# A minibinder against a Bacillales molybdopterin-binding protein

A loop phenylalanine sits at the heart of this site on an oxidoreductase molybdopterin-binding domain-containing protein from Bacillales, flanked by an acidic patch and a short terminal helix. The 86-residue starting binder meets it mainly through helices 3 and 4. All structures and binding effects here are computed, not observed.

Target sequence: MEIAVYDEKIGSERLTADELAAIGPLHLSAAERVEGVSGRAVDFLQWYAAWRSRHGAEGQPMPKRLGVRAADEFEASVPWAQLERALLLYRQEDGQPLKKGYPLRLYVPDGSSDCLNVKSVVQIRFLYEGDPQEGADYGFRNEISPDQLRKREAK

Starting binder: GEVPTLSPKKGEPPSKEDLEAAKKFIKDPKLLEEFLKENVRSPEVVAALKKMAERYFRLKAEGFVFDDDTEDRMANYFLRIYLAGQ

A model of the two together, with the target as the first chain:
Amino acid sequence: MEIAVYDEKIGSERLTADELAAIGPLHLSAAERVEGVSGRAVDFLQWYAAWRSRHGAEGQPMPKRLGVRAADEFEASVPWAQLERALLLYRQEDGQPLKKGYPLRLYVPDGSSDCLNVKSVVQIRFLYEGDPQEGADYGFRNEISPDQLRKREAK
Amino acid sequence: GEVPTLSPKKGEPPSKEDLEAAKKFIKDPKLLEEFLKENVRSPEVVAALKKMAERYFRLKAEGFVFDDDTEDRMANYFLRIYLAGQ
Repeated sequence: MEIAVYDEKIGSERLTADELAAIGPLHLSAAERVEGVSGRAVDFLQWYAAWRSRHGAEGQPMPKRLGVRAADEFEASVPWAQLERALLLYRQEDGQPLKKGYPLRLYVPDGSSDCLNVKSVVQIRFLYEGDPQEGADYGFRNEISPDQLRKREAK
Repeated sequence: GEVPTLSPKKGEPPSKEDLEAAKKFIKDPKLLEEFLKENVRSPEVVAALKKMAERYFRLKAEGFVFDDDTEDRMANYFLRIYLAGQ
């Protein structure tokens, strides 16, 4: 299974989880950053810096948000400021493929919601547009979200 | 005919009972319809919860295999929609 990586200013690439992880220079156990979670991970920000360098794009502006999409169409959009300790989990600690969250899991320890810890990631996008005051967002592709329903509650 | 109840609480993780009930609703359109008739007044919430079930069946028909983690994610989101519409 491949993960699609897309950046509108840099390019696109399809990678297996192992190929993706090999780009990242900083590998760690997920337990170092996420209590109760084990497995082999790469630091997200250093991974992205290396991926940009791989495409000759070191001088390009940084994105404002990370977008991920899971195999079941769950999506999350994470402000760049929340990604300082983010990691991409790609294998179990014993080196086998993930039994849960295959092919790739995003963890955002400093994230504003546990829903940003996205399992079964199959698309990664880098977003340069958007309202700078907008926080993290997530959900299935529905017409209305829980936050929108709450904003309609004036009763 | 016993229709499961939902009792999610704002600011608390969903109970195992609520997660299991949400999974049943997502997987059983007749049970979901019975639940919605008695427990949800807002048409927008009804539509959103029905869309969760429709997504489940469409993805299954397309070959996606739901495991416990992906079912839990759908159930959790189902409960958040329900709670937001209370």

Each variant adds substitutions to the incumbent, the best binder so far, and is judged against it.

## The central loop and acidic patch

The first variant changes arginine 55 to lysine, threonine 70 to aspartate and isoleucine 81 to alanine. Arg55, on helix 3, pairs with target Glu73, lies against Phe140 and hydrogen-bonds to the Arg141 backbone. On helix 4, Thr70 grazes target Asp72 and Ile81 meets Pro146. Predicted affinity goes down. The binder cannot be placed reliably, leaving the cause open.

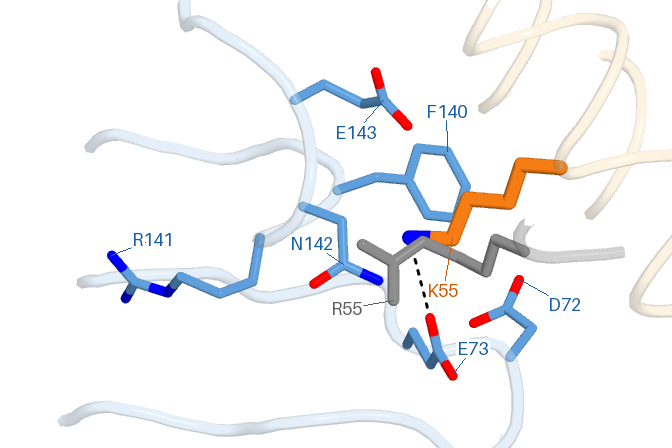
Arginine 55 to lysine near target Glu73 and Phe140, with the old side chain gray, the new one orange and target residues blue. These views use one predicted model apiece and draw its polar contacts as dashes; some don't hold up in repeat predictions, and the text doesn't count them.

Next come tyrosine 77 to glutamate and glycine 85 to serine. Tyr77, on helix 4, covers target Tyr138, Gly139, Phe140 and Pro146; Gly85, in the tail, skims target Glu153. In the calculations, the pair appears to compromise binding. The geometry is uncertain, but a carboxylate probably suits that largely nonpolar surface poorly.

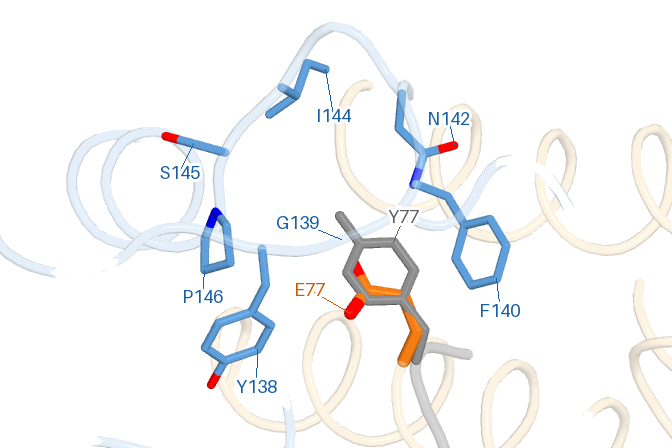
Tyrosine 77 to glutamate beside target Tyr138, Phe140 and Pro146.

Phenylalanine 66 to glutamate alters a loop residue without a lasting target contact, while arginine 80 to phenylalanine replaces a hydrogen-bond partner of target Tyr138. The model expects diminished binding. With no dependable structure, either the lost bond or a disturbed binder loop could be responsible.

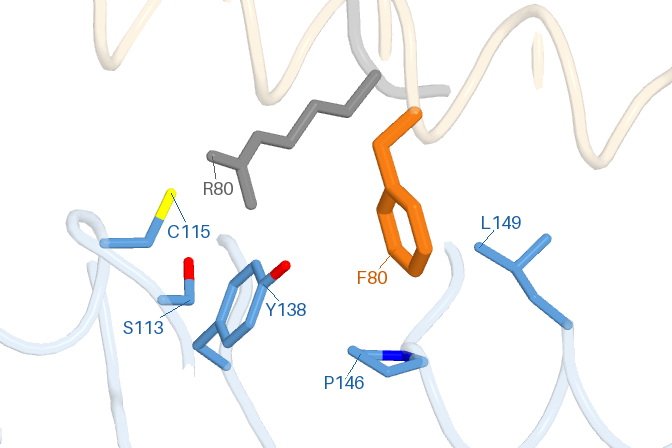
Arginine 80 to phenylalanine near target Cys115 and Tyr138.

Threonine 70 to aspartate returns, with arginine 73 to glutamate. Arg73 pairs with target Asp72, rests on target Phe74 and Phe140, and bonds to the Lys119 backbone. The combination appears detrimental to predicted binding. Its placement is unresolved, but both new acids would plausibly repel Asp72.

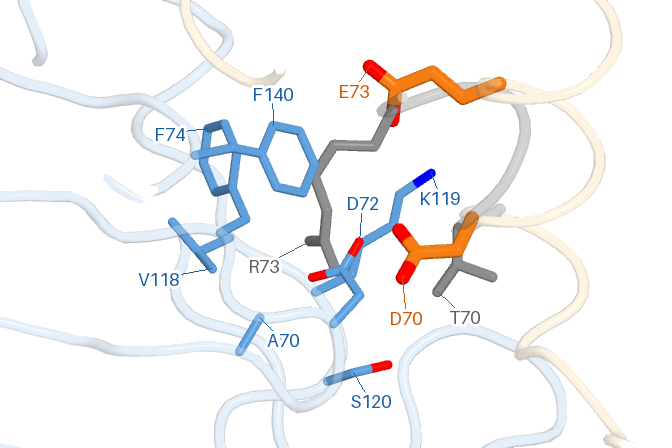
Arginine 73 to glutamate and threonine 70 to aspartate, overlaid on the incumbent's pose near target Asp72 and Lys119.

Methionine 74 to tryptophan and isoleucine 81 to leucine alter the helix 4 contacts with target Phe140 and Pro146, respectively. Should both be made, recognition is predicted to improve, and this variant becomes the incumbent. Trp74 keeps Phe140 and hydrogen-bonds to target Asp72, while Leu81 adds target Ser145. Fuller packing may outweigh the contacts lost by binder Met52 and Arg55, though neither substitution is isolated.

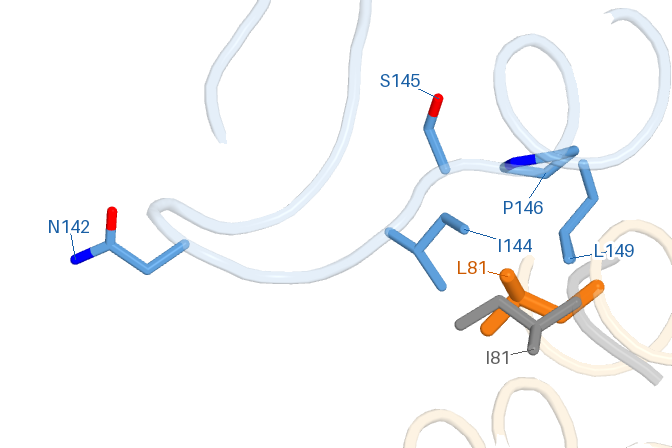
Isoleucine 81 to leucine beside target Ser145 and Pro146.

## Helix 3 and the neighboring face of helix 4

Leucine 59 to proline accompanies leucine 81 to phenylalanine. Leu59 lies against target Asp72 and Glu73, and Leu81 against Ser145 and Pro146. The modelled hold is far looser, with no clear arrangement. Proline probably disrupts helix 3, and phenylalanine may crowd its site.

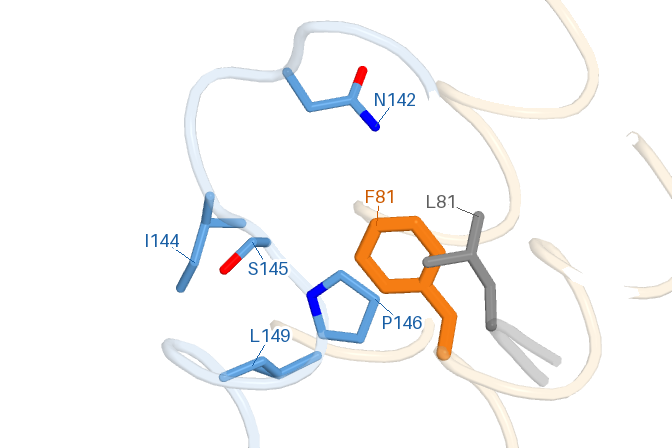
Leucine 81 to phenylalanine near target Ser145, Pro146 and Leu149.

Another variant combines alanine 48 to glutamate with arginine 55 to alanine. Ala48 brushes target Ile144, while Arg55 now bridges target Glu73 and Glu143. Predicted affinity falls sharply. New contacts cannot be assigned, but removing a positive charge and adding a negative one likely mismatches this acidic surface.

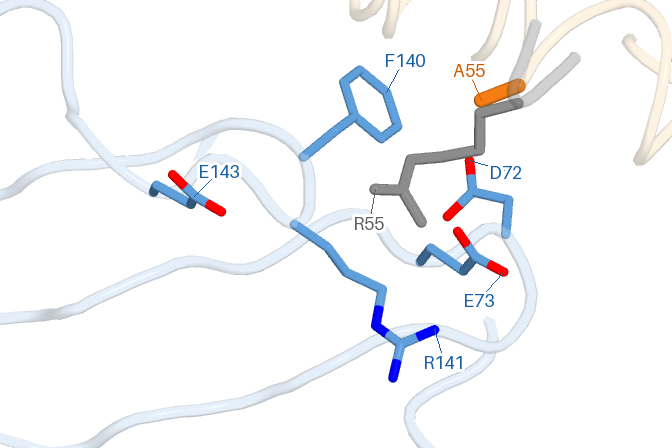
Arginine 55 to alanine near target Glu73, Phe140 and Glu143.

Glutamate 44 to glutamine alters a salt-bridge partner of target Arg152, and leucine 59 to aspartate alters the packing against target Asp72 and Glu73. Computationally, they appear to compromise binding severely. No trustworthy complex emerges; a lost ion pair and repulsion at the acidic patch are both plausible.

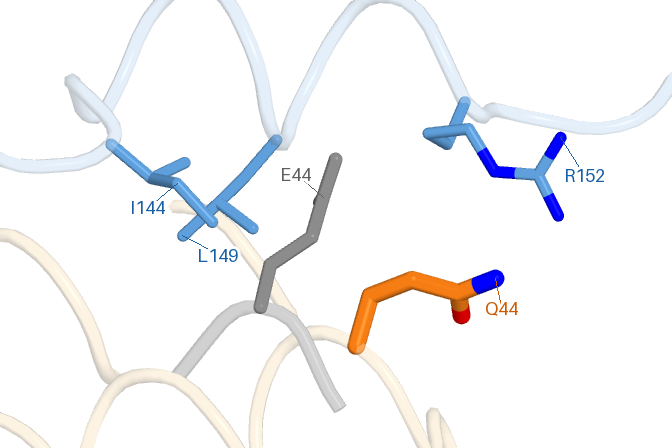
Glutamate 44 to glutamine beside target Leu149 and Arg152.

Threonine 70 to aspartate, beside target Asp72, now joins two reversions: tryptophan 74 to methionine, at Asp72 and Phe140, and leucine 81 to isoleucine, at Ser145 and Pro146. The model expects diminished binding. Asp70 gains a salt bridge to target Lys119 but sits near the like-charged Asp72. Met74 loses the Asp72 bond and Ile81 makes only glancing contact, so the new bridge apparently fails to compensate.

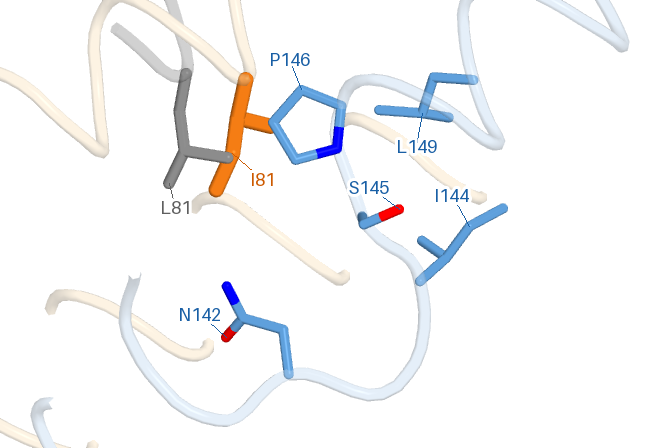
Leucine 81 to isoleucine near target Asn142, Pro146 and Leu149.

Leucine 59 to lysine, at the acidic patch, comes with aspartate 69 to asparagine. Asp69 touches target Lys100 and pairs with Lys119. Together they appear highly detrimental to predicted binding. The complex is poorly defined, but any attraction from lysine may not repay the lost leucine packing and salt bridge.

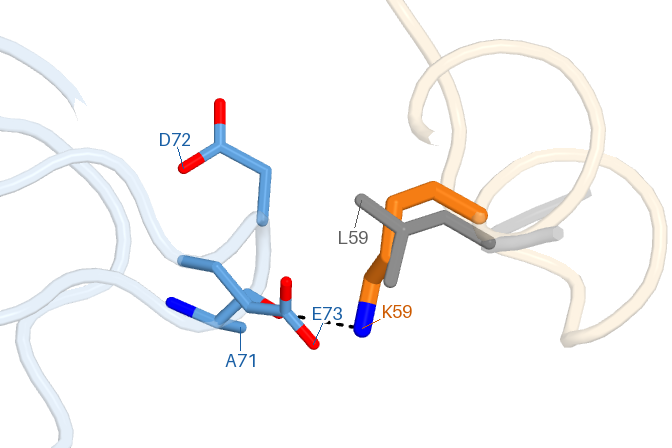
Leucine 59 to lysine beside target Ala71, Asp72 and Glu73.

Arginine 55 to serine replaces the bridge to target Glu73 and Glu143, while alanine 84 to valine enlarges a residue against target Pro146 and Leu149. Recognition is expected to deteriorate greatly. Lost charge pairing and crowding are candidates, without a firm structure to distinguish them.

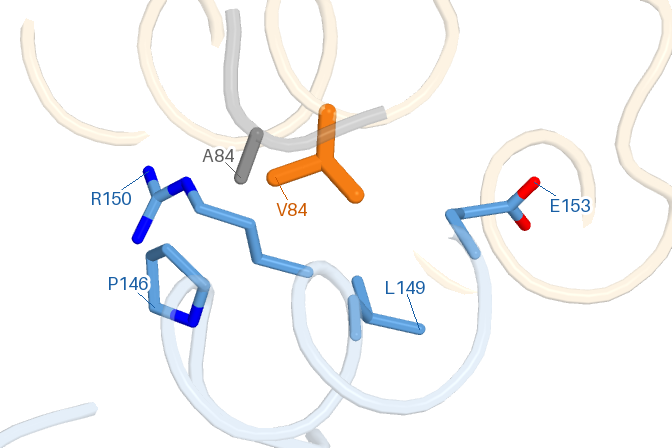
Alanine 84 to valine beside target Pro146 and Leu149.

Arginine 55 to lysine recurs between the same target glutamates, with leucine 49 to alanine and phenylalanine 57 to arginine, at positions lacking persistent target contacts. The predicted hold is looser, and the placement uncertain. Lysine may not reproduce arginine's reach and bonding, or the other substitutions may unsettle the binder's fold.

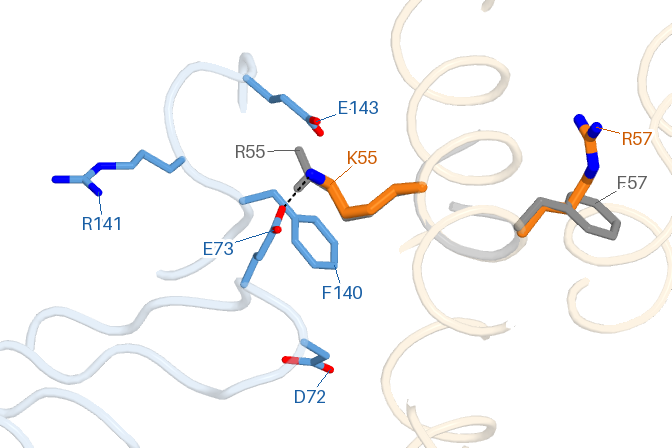
Arginine 55 to lysine and phenylalanine 57 to arginine, with target Glu73, Phe140 and Glu143.

## The rim and its links to the center

Serine 42 to aspartate, asparagine 76 to aspartate and glycine 85 to valine alter two loop positions and one on helix 4, none steadily touching the target. In the calculations, they appear to boost binding greatly, and all pass into the incumbent. Asp42 pairs with target Arg152 despite nearby Glu153, Val85 meets target Leu149 and Glu153, and Asp76 only grazes target Cys115. Added grip on the target's terminal helix is a likely explanation.

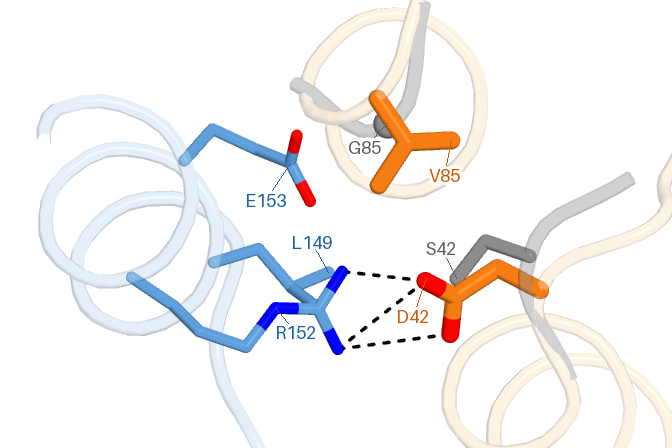
Serine 42 to aspartate and glycine 85 to valine near target Leu149, Arg152 and Glu153.

Lysine 51 to glutamate and phenylalanine 64 to threonine follow. Lys51 leans on target Glu143, and the loop residue Phe64 on target Ala71 and Asp72. Predicted affinity drops steeply. Glu51 now faces a like charge and Thr64 scarcely reaches its partners, so repulsion and lost packing probably both contribute.

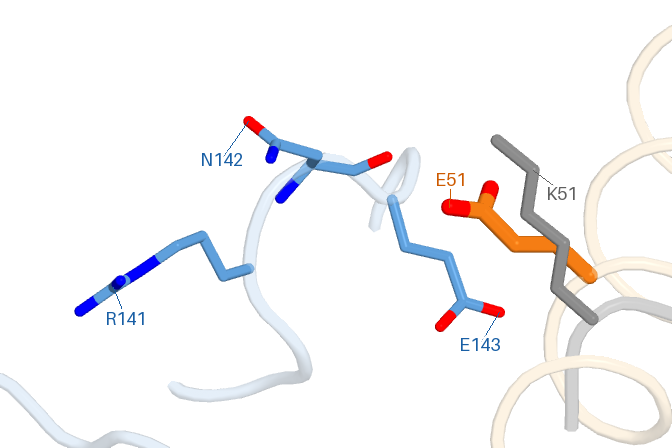
Lysine 51 to glutamate beside target Glu143.

Glutamate 62 to glutamine, currently without a stable target partner, joins tryptophan 74 to methionine, at target Asp72 and Phe140. The pair appears strongly detrimental to modelled binding. Contacts are unresolved, but losing the ring and its hydrogen bond would fit the earlier reversion.

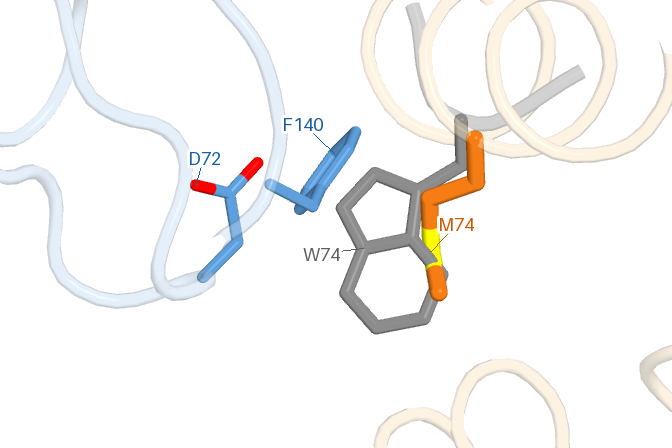
Tryptophan 74 to methionine near target Asp72 and Phe140.

Aspartate 42 to serine replaces a partner of target Arg152, and methionine 52 to valine shortens a residue just reaching target Phe140. Recognition is predicted to deteriorate. Neither new side chain keeps a regular target contact, suggesting, without isolating it, a role for the salt bridge.

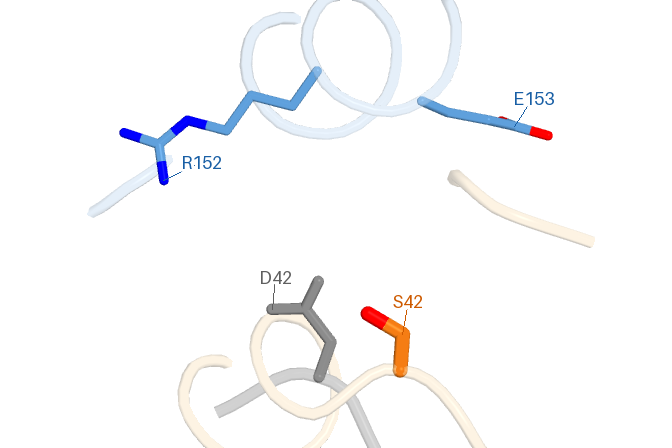
Aspartate 42 to serine near target Arg152 and Glu153.

## The aromatic face of helix 4

Tryptophan 74 to tyrosine is paired with tyrosine 77 to aspartate. Trp74 engages target Asp72 and Phe140; Tyr77 spans target Phe74, Tyr138, Gly139, Phe140 and Pro146. The computed hold is far looser, with no settled geometry. As with glutamate earlier, an acid at position 77 probably forfeits broad ring packing.

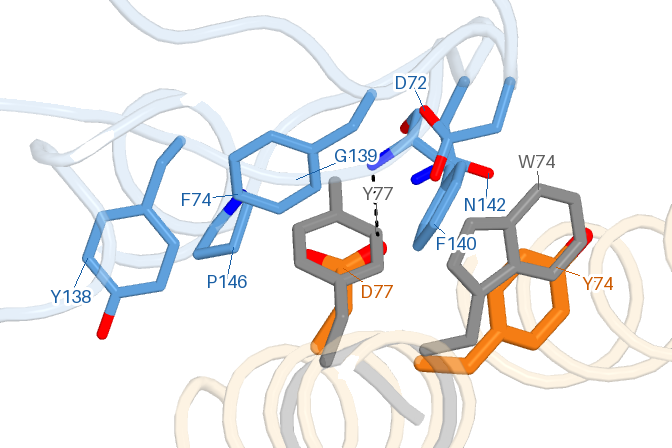
Tyrosine 77 to aspartate and tryptophan 74 to tyrosine among target Asp72, Tyr138 and Phe140.

Tryptophan 74 to tyrosine is also paired with threonine 70 to serine. Trp74 bonds to target Asp72, while Thr70 only skirts Asp72 and Lys119. The model expects greatly improved binding, and both substitutions are kept. Ser70 hydrogen-bonds to Asp72, and Tyr74 bonds to that residue's backbone while retaining Phe140. Neutral hydroxyls plausibly suit this acidic spot, and the result points toward Asp77 as the preceding variant's liability.

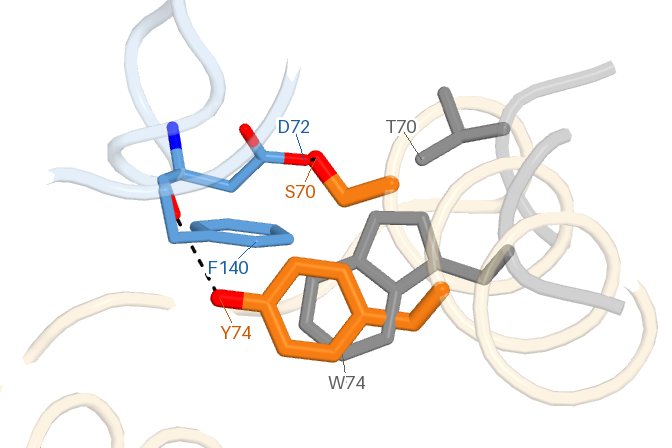
Tryptophan 74 to tyrosine and threonine 70 to serine near target Asp72 and Phe140.

## The whole interface

That last variant is the best overall, with a confidently modelled interface and predicted binding far better than the start's. It carries forward Asp42, Ser70, Tyr74, Asp76, Leu81 and Val85.

Final binder: GEVPTLSPKKGEPPSKEDLEAAKKFIKDPKLLEEFLKENVRDPEVVAALKKMAERYFRLKAEGFVFDDDSEDRYADYFLRLYLAVQ

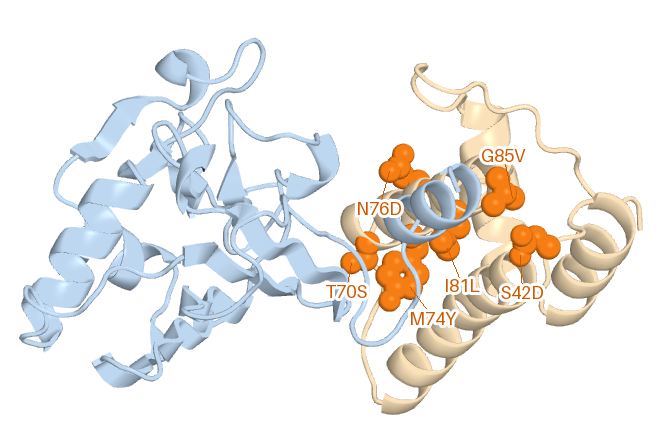
The final complex, with the target pale blue, the binder pale orange and side chains that differ from the start as orange spheres.

Because substitutions come in groups, individual preferences remain inferences. Around target Phe140, the predictions favor tyrosine at binder position 77 and a hydrogen-bonding aromatic at 74, with a small hydroxyl at 70 beside target Asp72. They favor binder Lys51, Arg55 and Arg73 facing the target's acids, Asp69 facing target Lys119, and Asp42 and Glu44 facing target Arg152. Nonpolar binder residues Leu59, Phe64, Leu81, Ala84 and Val85 complete the packing.

The predictions disfavor variants that put acids at binder positions 51, 59, 70, 73 or 77, replace Arg55 even with lysine, introduce proline or lysine at 59, or add bulk at 81 or 84.